# Nanobody changes against a Leptospira LexA DNA-binding domain-containing protein

Target, a Leptospira LexA repressor DNA-binding domain-containing protein (possibly one domain of it): MQVQETKSRITKKFADPKLNGLTELQSSTIEYIDEFIRTQQLPPTIREIALYYGVTTKTISGRLLGIERKGFLKILPRISRGIILTESARLYLAESRDVV

Starting nanobody (VHH): QVQLVESGGGLVQAGGSLRLSCAASESISSLDRIGWFRQAPGPEREFVATISRKFGVIYYRNSVKGRFTISRDNAKNTVYLQMNNMKPEDTAVYYCAARKKPGGRSVSSMDYWGQGTQVTVSS

The two are predicted to dock like this:
Amino acid sequence: MQVQETKSRITKKFADPKLNGLTELQSSTIEYIDEFIRTQQLPPTIREIALYYGVTTKTISGRLLGIERKGFLKILPRISRGIILTESARLYLAESRDVV
Amino acid sequence: QVQLVESGGGLVQAGGSLRLSCAASESISSLDRIGWFRQAPGPEREFVATISRKFGVIYYRNSVKGRFTISRDNAKNTVYLQMNNMKPEDTAVYYCAARKKPGGRSVSSMDYWGQGTQVTVSS
Repeated sequence: MQVQETKSRITKKFADPKLNGLTELQSSTIEYIDEFIRTQQLPPTIREIALYYGVTTKTISGRLLGIERKGFLKILPRISRGIILTESARLYLAESRDVV
Repeated sequence: QVQLVESGGGLVQAGGSLRLSCAASESISSLDRIGWFRQAPGPEREFVATISRKFGVIYYRNSVKGRFTISRDNAKNTVYLQMNNMKPEDTAVYYCAARKKPGGRSVSSMDYWGQGTQVTVSS
């Protein structure tokens, strides 16, 4: 396929200041976590996320910390399956579904 | 790399039904997400429905919810869009699209696109 513009031109602008700032992998990760919770009735473990992406648990731990710092999830210390999506994440996911 | 071929388009009267099919060159169980998009004259391409590989979670554009149903048949390597109670505003070229690997900014982010099939709803 011939592309006349850069790939950055095909991304829908999440230039909305409230929601801009998640990387593509961070966005995908909160999408995965949301789908896991909705279907399995509990959050995934770090290992389950790592297996889904084919990466190490260290990589996922770092990614989750980055998402947490941006306000899209909380990691409850010492709690098995202690990932909680915030309201910001749910708004982000809902708005993303309406953008093409 | 991934080839997607749509079929089932055509002319239908308002209130009627059509079923679109999308055949994939790879197993649809190996694609992270697959779905349907449409483009009417003028406006940008818009999301219609998608389904995820791992959990089978389905998303619909609000204007088609309750009227359109996405489904898949892994044995036939095909994804369907059943379109009921069709309206003139559903007139568009319908595209099948897929994302092979996890990633992207939304459930509607896709890497591979079919050539499209025309759907026309007459009043």

The site was mostly helical. Target E31 and E35 formed an acidic centre, met by binder R33, S52, Y59 and R99. Target Y32 and F36 offered an aromatic surface to CDR2, as did Y52 and Y53 to CDR3. Target S96 to V100 lay against CDR2, CDR3 and the framework.

Numbering is sequential along each chain and follows no antibody scheme. All structures and binding effects here, however plausible, were computed and not measured. Each trial was built on and compared with the reference, the best design up to that point.

Trial 1. V57K and R105L were made in the starting nanobody. V57 in CDR2 had rested against target E35, while R105 in CDR3 had touched F14 and hydrogen-bonded with L22 and Y92. The variant ranked lower. It could not be placed reliably, so the loss of arginine's polar reach was only one possible cause.

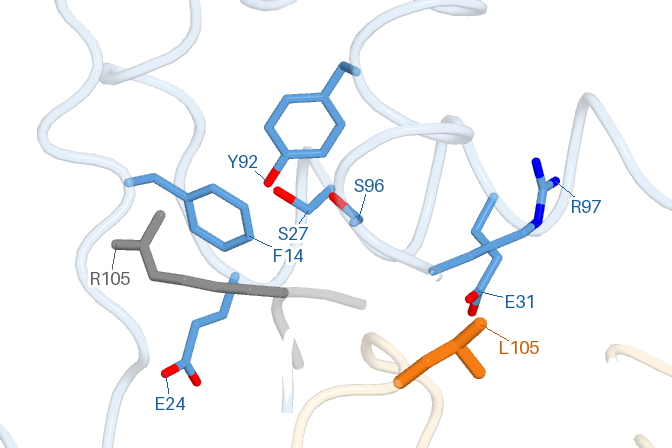
R105L overlaid on the reference pose near target F14, E31 and Y92, with the old side chain gray, the new one orange and target residues blue. Throughout, dashed lines are the polar contacts of just the one model drawn; a bond that most other predictions lack is treated as absent in the text.

Trial 2. Y59Q replaced a CDR2 tyrosine that hydrogen-bonded to target E35, R38 and R97, and G104Y enlarged a CDR3 glycine that grazed E24, S27 and S28. The pair was predicted to be deleterious. No dependable pose emerged. Glutamine may have lacked the ring's packing surface, or the new tyrosine may have crowded the loop.

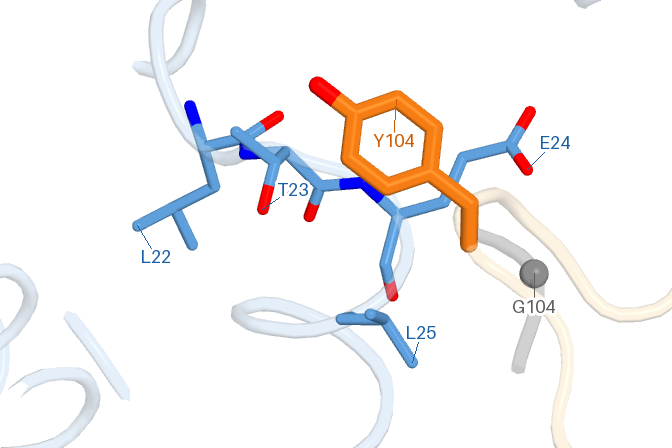
G104Y overlaid on the reference pose beside target L22 to L25.

Trial 3. S52P and F55N both fell in CDR2, where S52 had hydrogen-bonded to target E35 and F55 had nestled among Y32, E35, F36 and T39. This design was predicted to bind more weakly, and its placement was uncertain. Proline has no hydroxyl and asparagine covers an aromatic patch poorly, so either could have been responsible.

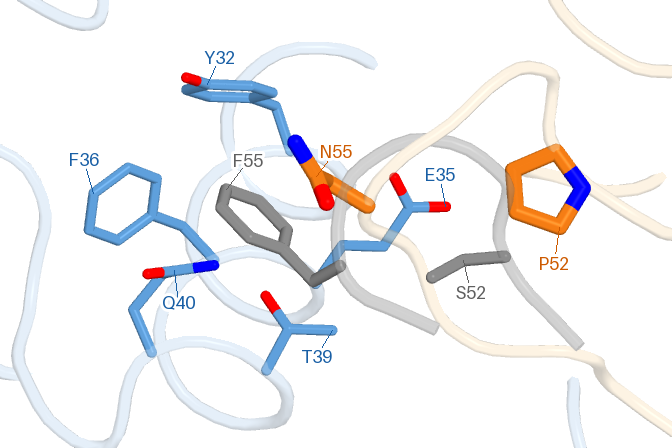
F55N and S52P with target Y32, E35, F36, T39 and Q40.

Trial 4. S52N and V57M lengthened two binder side chains that met target E35, by a hydrogen bond and by packing respectively. The result ranked below the reference. The new contacts could not be established, but the space around E35 may have suited short side chains.

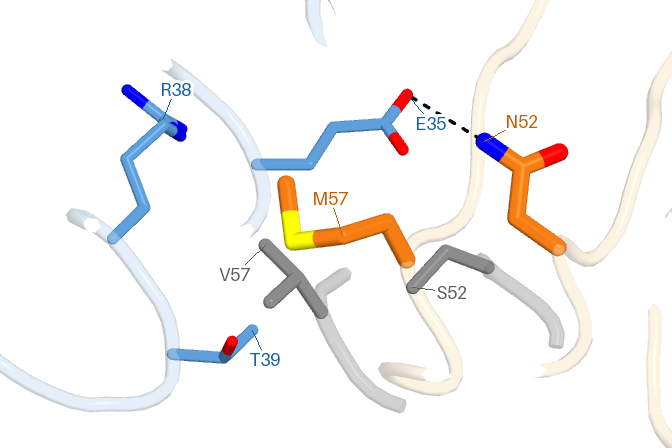
V57M and S52N with target E35, R38 and T39.

Trial 5. D32S in CDR1 was paired with K54P in CDR2. D32 had hydrogen-bonded to target Y52, which K54 only brushed. The changes were predicted to be neutral and were not kept. In a shifted pose, S32 made no lasting contact, P54 leaned on Y52, and binder R105 gained a salt bridge to E31. Binder F37 lost target V100 and Y59 lost some contact with R38 and R97, so gains and losses may have cancelled.

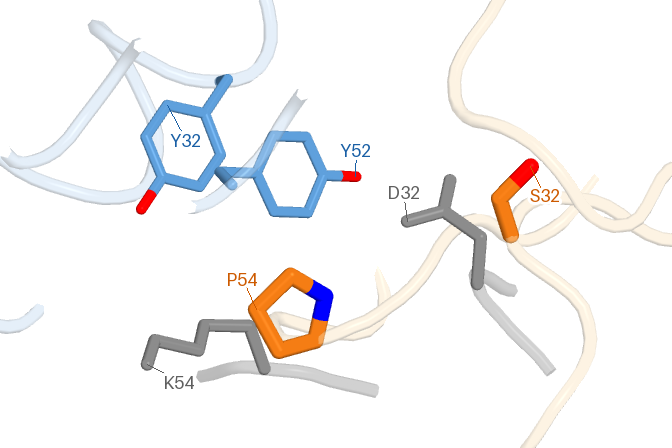
K54P and D32S with target Y32 and Y52.

Trial 6. S52D replaced the binder serine bonded to target E35, and S106G removed a CDR3 side chain lying against target S96. Weaker binding was predicted, with no trustworthy pose. Aspartate could have been repelled by E35, and glycine could have loosened the loop.

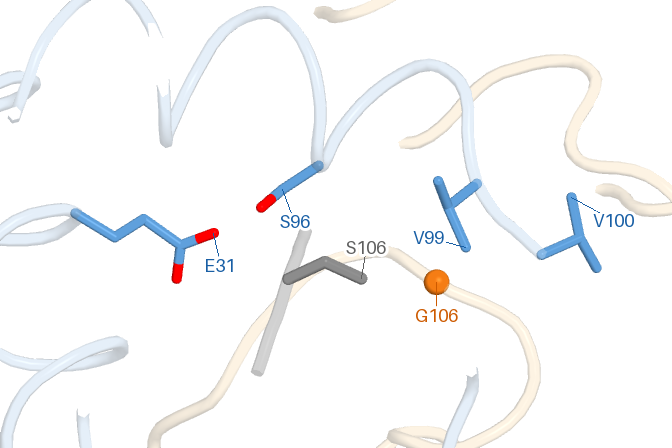
S106G overlaid on the reference pose with target E31, S96, V99 and V100.

Trial 7. I58T altered a CDR2 residue with no consistent target contact, and S108H replaced a CDR3 serine bonded to the backbone of target V99. The variant ranked higher and became the reference, carrying both changes forward. H108 hydrogen-bonded to the backbone of R97 and packed against R97 and D98, although binder F37 lost V100. T58 still made no regular contact, which suggested that histidine's larger surface helped, but neither change was tested alone.

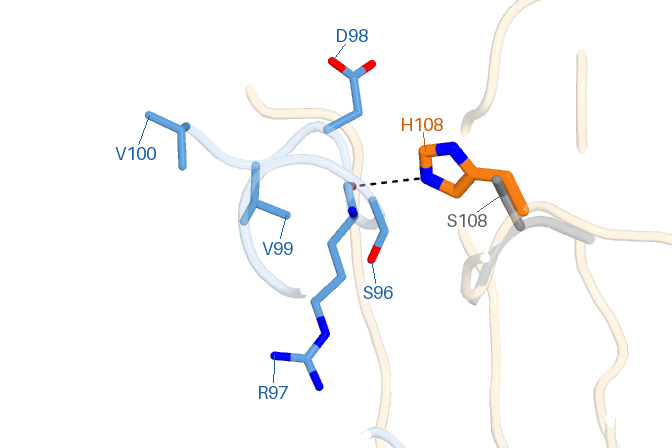
S108H with target S96 to V100.

Trial 8. S52G removed the binder hydroxyl bonded to target E35. V107N replaced a CDR3 valine that touched target E31 and R97 and bonded to E31 through its backbone. Together they were predicted to be deleterious. The binding geometry was unresolved, and the missing bond to E35 was a plausible but unproven cause.

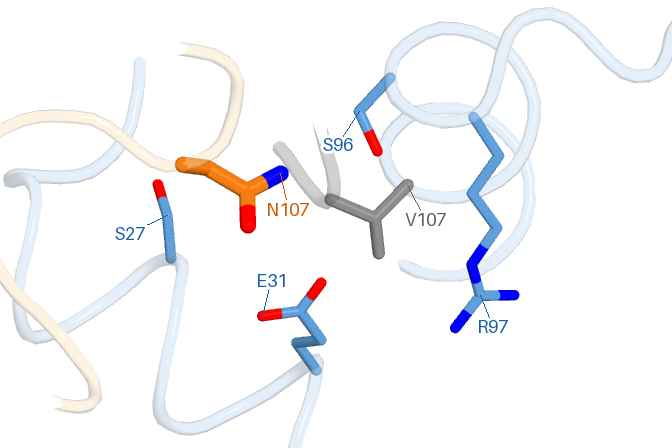
V107N overlaid on the reference pose with target S27, E31, S96 and R97.

Trial 9. G103R and S106D put opposite charges into CDR3, where G103 had skimmed target E24 and S28 and S106 had rested on S96. The design ranked far lower and found no convincing pose. Arginine may have been too bulky for the turn, or aspartate may have come too near target E31.

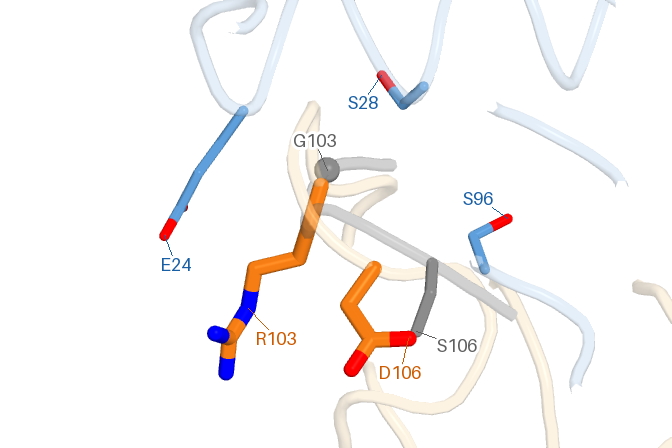
S106D and G103R overlaid on the reference pose with target E24, S28 and S96.

Trial 10. F55N was combined with R99K in CDR3. F55 had covered the target patch around Y32 and F36, and R99 had formed a salt bridge with E31. Binding was predicted to be much weaker, and the complex could not be modelled with confidence. Both F55N variants had now fallen, consistent with a need for the ring, though lysine's shorter reach might also have mattered.

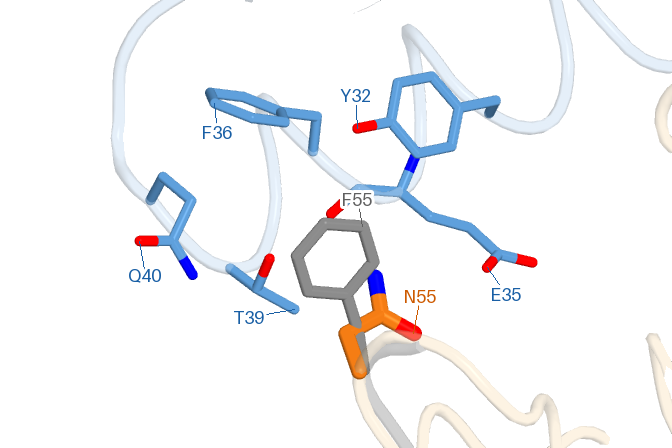
F55N overlaid on the reference pose with target Y32, E35, F36, T39 and Q40.

Trial 11. V107N was combined with M110P, both in CDR3. V107 had contacted target E31 and R97, whereas M110 had no stable target partner. This variant ranked far higher, and both changes passed into the reference. N107 hydrogen-bonded to the backbone of S96 and R97 and still packed against R97. As the pose shifted, binder N62 bonded to D98, R105 bonded to S27, Y59 traded R38 for E31, and R33 lost its bridge to E31. An amide suits exposed backbone, and proline may have stiffened the loop. The contrast with trial 8 could have reflected keeping S52, adding P110, or both.

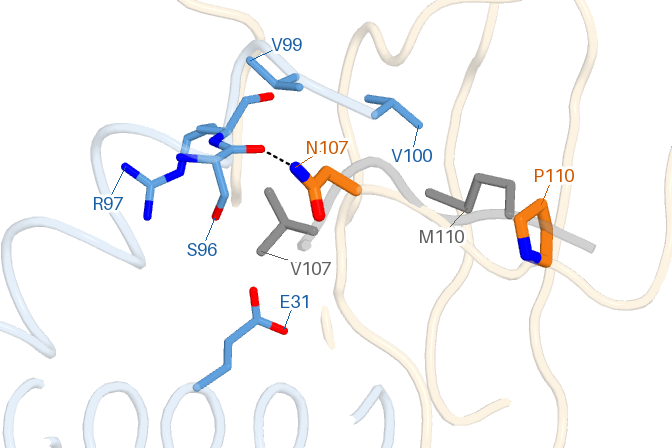
V107N and M110P with target E31, S96, R97, V99 and V100.

Trial 12. D32E extended the binder acid bonded to target Y52, and G103H replaced a glycine in light contact with target E24, L25, S28 and Y53. The pair was predicted to be strongly deleterious. E32 kept the bond and H103 packed against L25, but the pose moved, breaking the bonds from binder N62 to D98 and from R105 to S27. Making room for larger side chains may have cost these interactions.

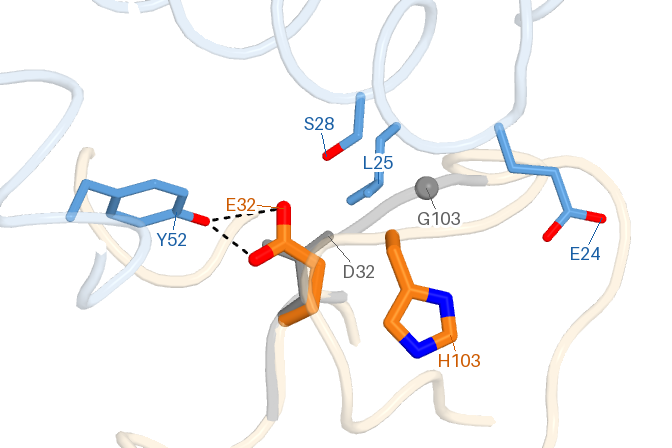
G103H and D32E with target E24, L25, S28 and Y52, the old binder overlaid on the new pose.

Trial 13. Y59K and S106G were made together. In the reference, binder Y59 lay against target E31 and R97 and bonded to E35, while S106 now bonded to E31 through backbone and side chain. The variant ranked far lower, with no reliable placement. Although lysine complements glutamate, it may have been a poor substitute for a ring beside R97, and glycine gave up a hydroxyl.

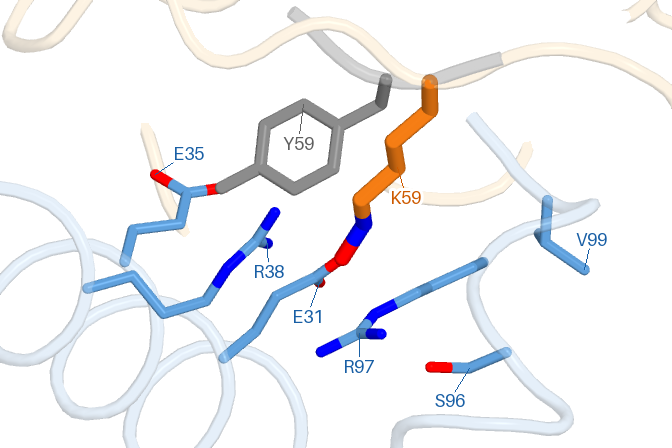
Y59K with target E31, E35, R38 and R97.

Trial 14. V57K replaced the binder valine against target E35, and H108Y replaced a histidine that had come to touch and hydrogen-bond with target E24. Much weaker binding was predicted. The pose was too uncertain to explain this, though both V57K variants had now fallen despite the nearby acid, and tyrosine may not have reproduced histidine's bond.

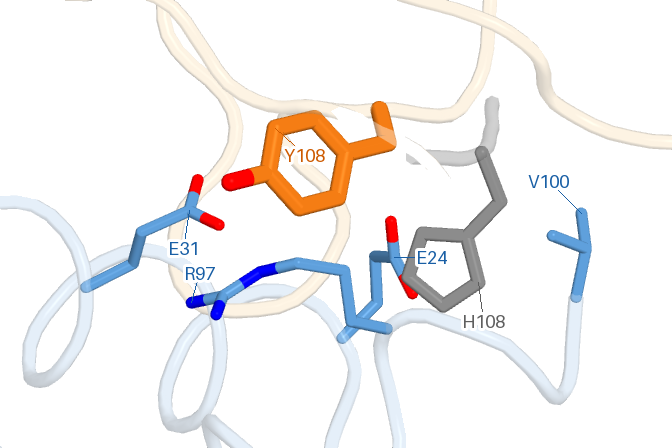
H108Y overlaid on the reference pose with target E24, E31, R97 and V100.

Trial 15. R33H replaced the CDR1 arginine salt-bridged to target E35, and Y59W enlarged the ring that met E31, E35 and R97. The design ranked far below the reference. H33 held no target contact, while W59 bonded to E35 and packed against E35, R38 and R97, and binder S106 gained a bond to R97. The lost salt bridge probably outweighed these gains, although tryptophan could have carried its own cost.

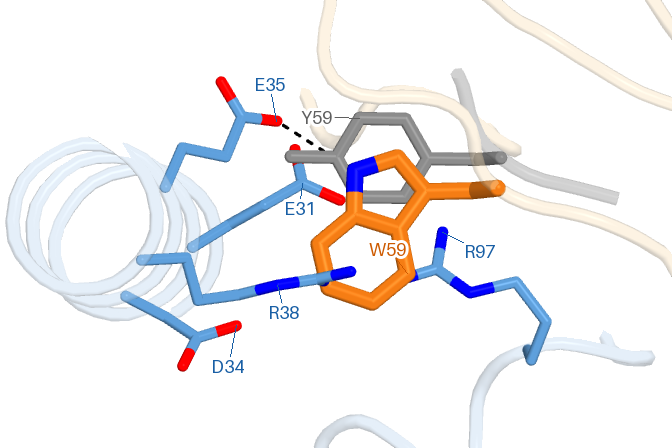
Y59W with target E31, D34, E35, R38 and R97.

Trial 16. S52D came with T58I, which restored the starting isoleucine. Binder S52 had bonded to target E35, and T58 had only just reached R38. The combination was predicted to be strongly deleterious, and no clear binding mode was found. As in trial 6, repulsion between aspartate and E35 was a likely contributor.

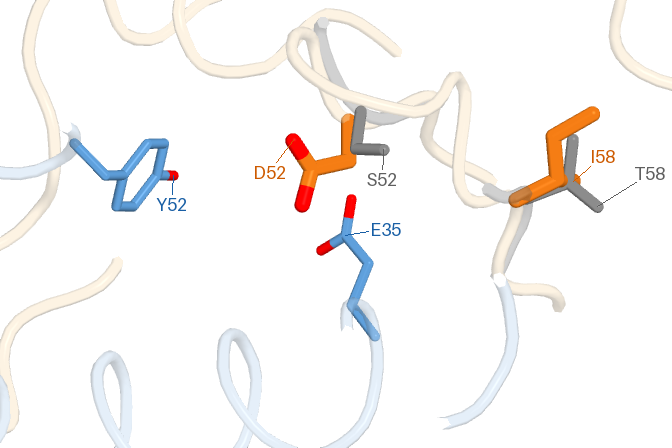
S52D and T58I overlaid on the reference pose with target E35 and Y52.

Trial 17. G104A and S109G made small alterations to CDR3. G104 had glanced off target E24, S28 and E31, and S109 had hydrogen-bonded to E24. The variant was predicted to bind much more weakly. Its contacts remained undetermined, but the loop may have needed glycine's compactness at 104, the hydroxyl at 109, or both.

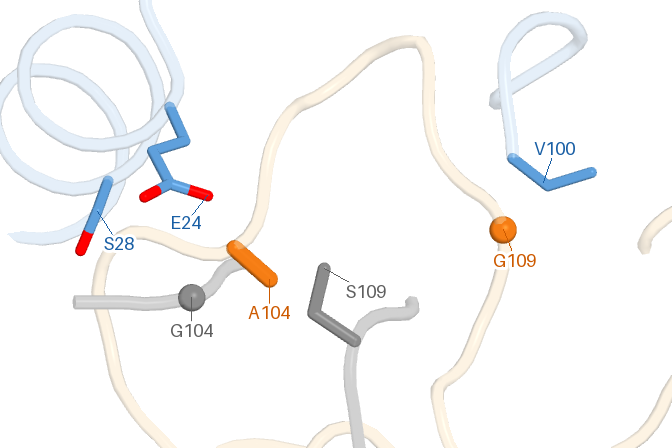
G104A and S109G with target E24, S28 and V100.

Trial 18. R33N and R105L replaced two binder arginines. R33 had bridged to target E35, while R105 had bridged to E31, bonded to S27 and S96, and touched S28 and L93. This design ranked lower. Neither new residue kept hold of the target. In a shifted pose, binder Y59 gained bonds to R38 and R97, and R61 to V100, while N62 and S106 lost backbone bonds. Removing positive charge from the acidic centre probably cost more than this rearrangement recovered.

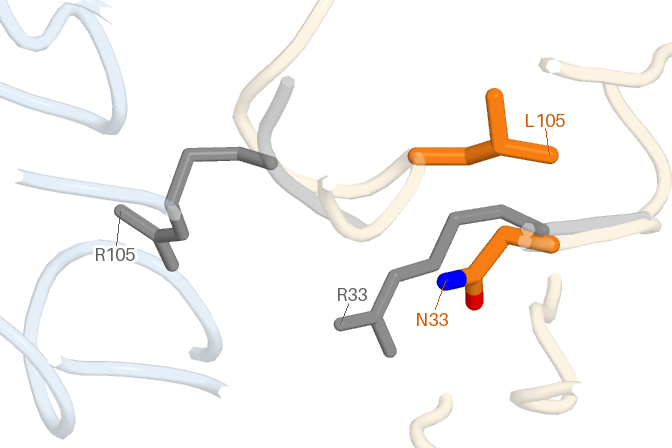
R105L and R33N, the old binder overlaid on the new pose, with no target residue near enough to draw.

The best design was that of trial 11, carrying I58T, V107N, S108H and M110P. It ranked far higher than the start, and its interface was predicted with moderate confidence.

Final nanobody: QVQLVESGGGLVQAGGSLRLSCAASESISSLDRIGWFRQAPGPEREFVATISRKFGVTYYRNSVKGRFTISRDNAKNTVYLQMNNMKPEDTAVYYCAARKKPGGRSNHSPDYWGQGTQVTVSS

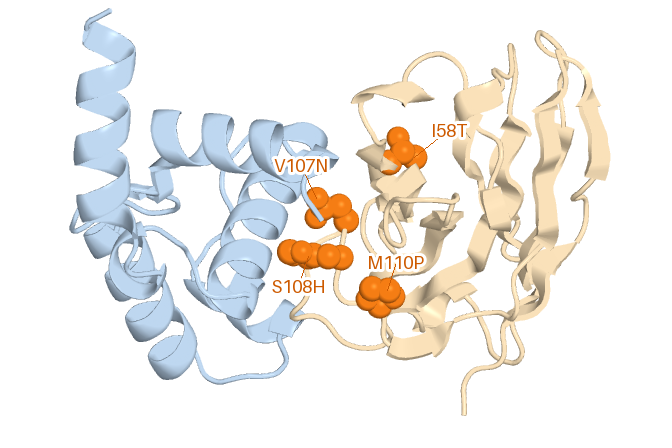
The final complex, with the target pale blue, the binder pale orange and side chains that differ from the start as orange spheres.

Since changes always came in pairs, preferences at single positions were inferred. The predictions favored a binder that met target E31 and E35 with arginines at 33 and 105 and hydroxyls at S52, Y59 and S106, beside a compact V57. They also favored an aromatic F55 against target Y32 and F36. In CDR3, the preferred arrangement had an amide at 107 for the backbone of target S96 and R97, hydrogen-bonding H108 and S109 for target E24, and proline at 110. They disfavored variants that replaced binder S52, enlarged G103 or G104, removed those arginines or the ring at 55, put lysine at 57 or 59, or brought aspartate near the target's acidic centre.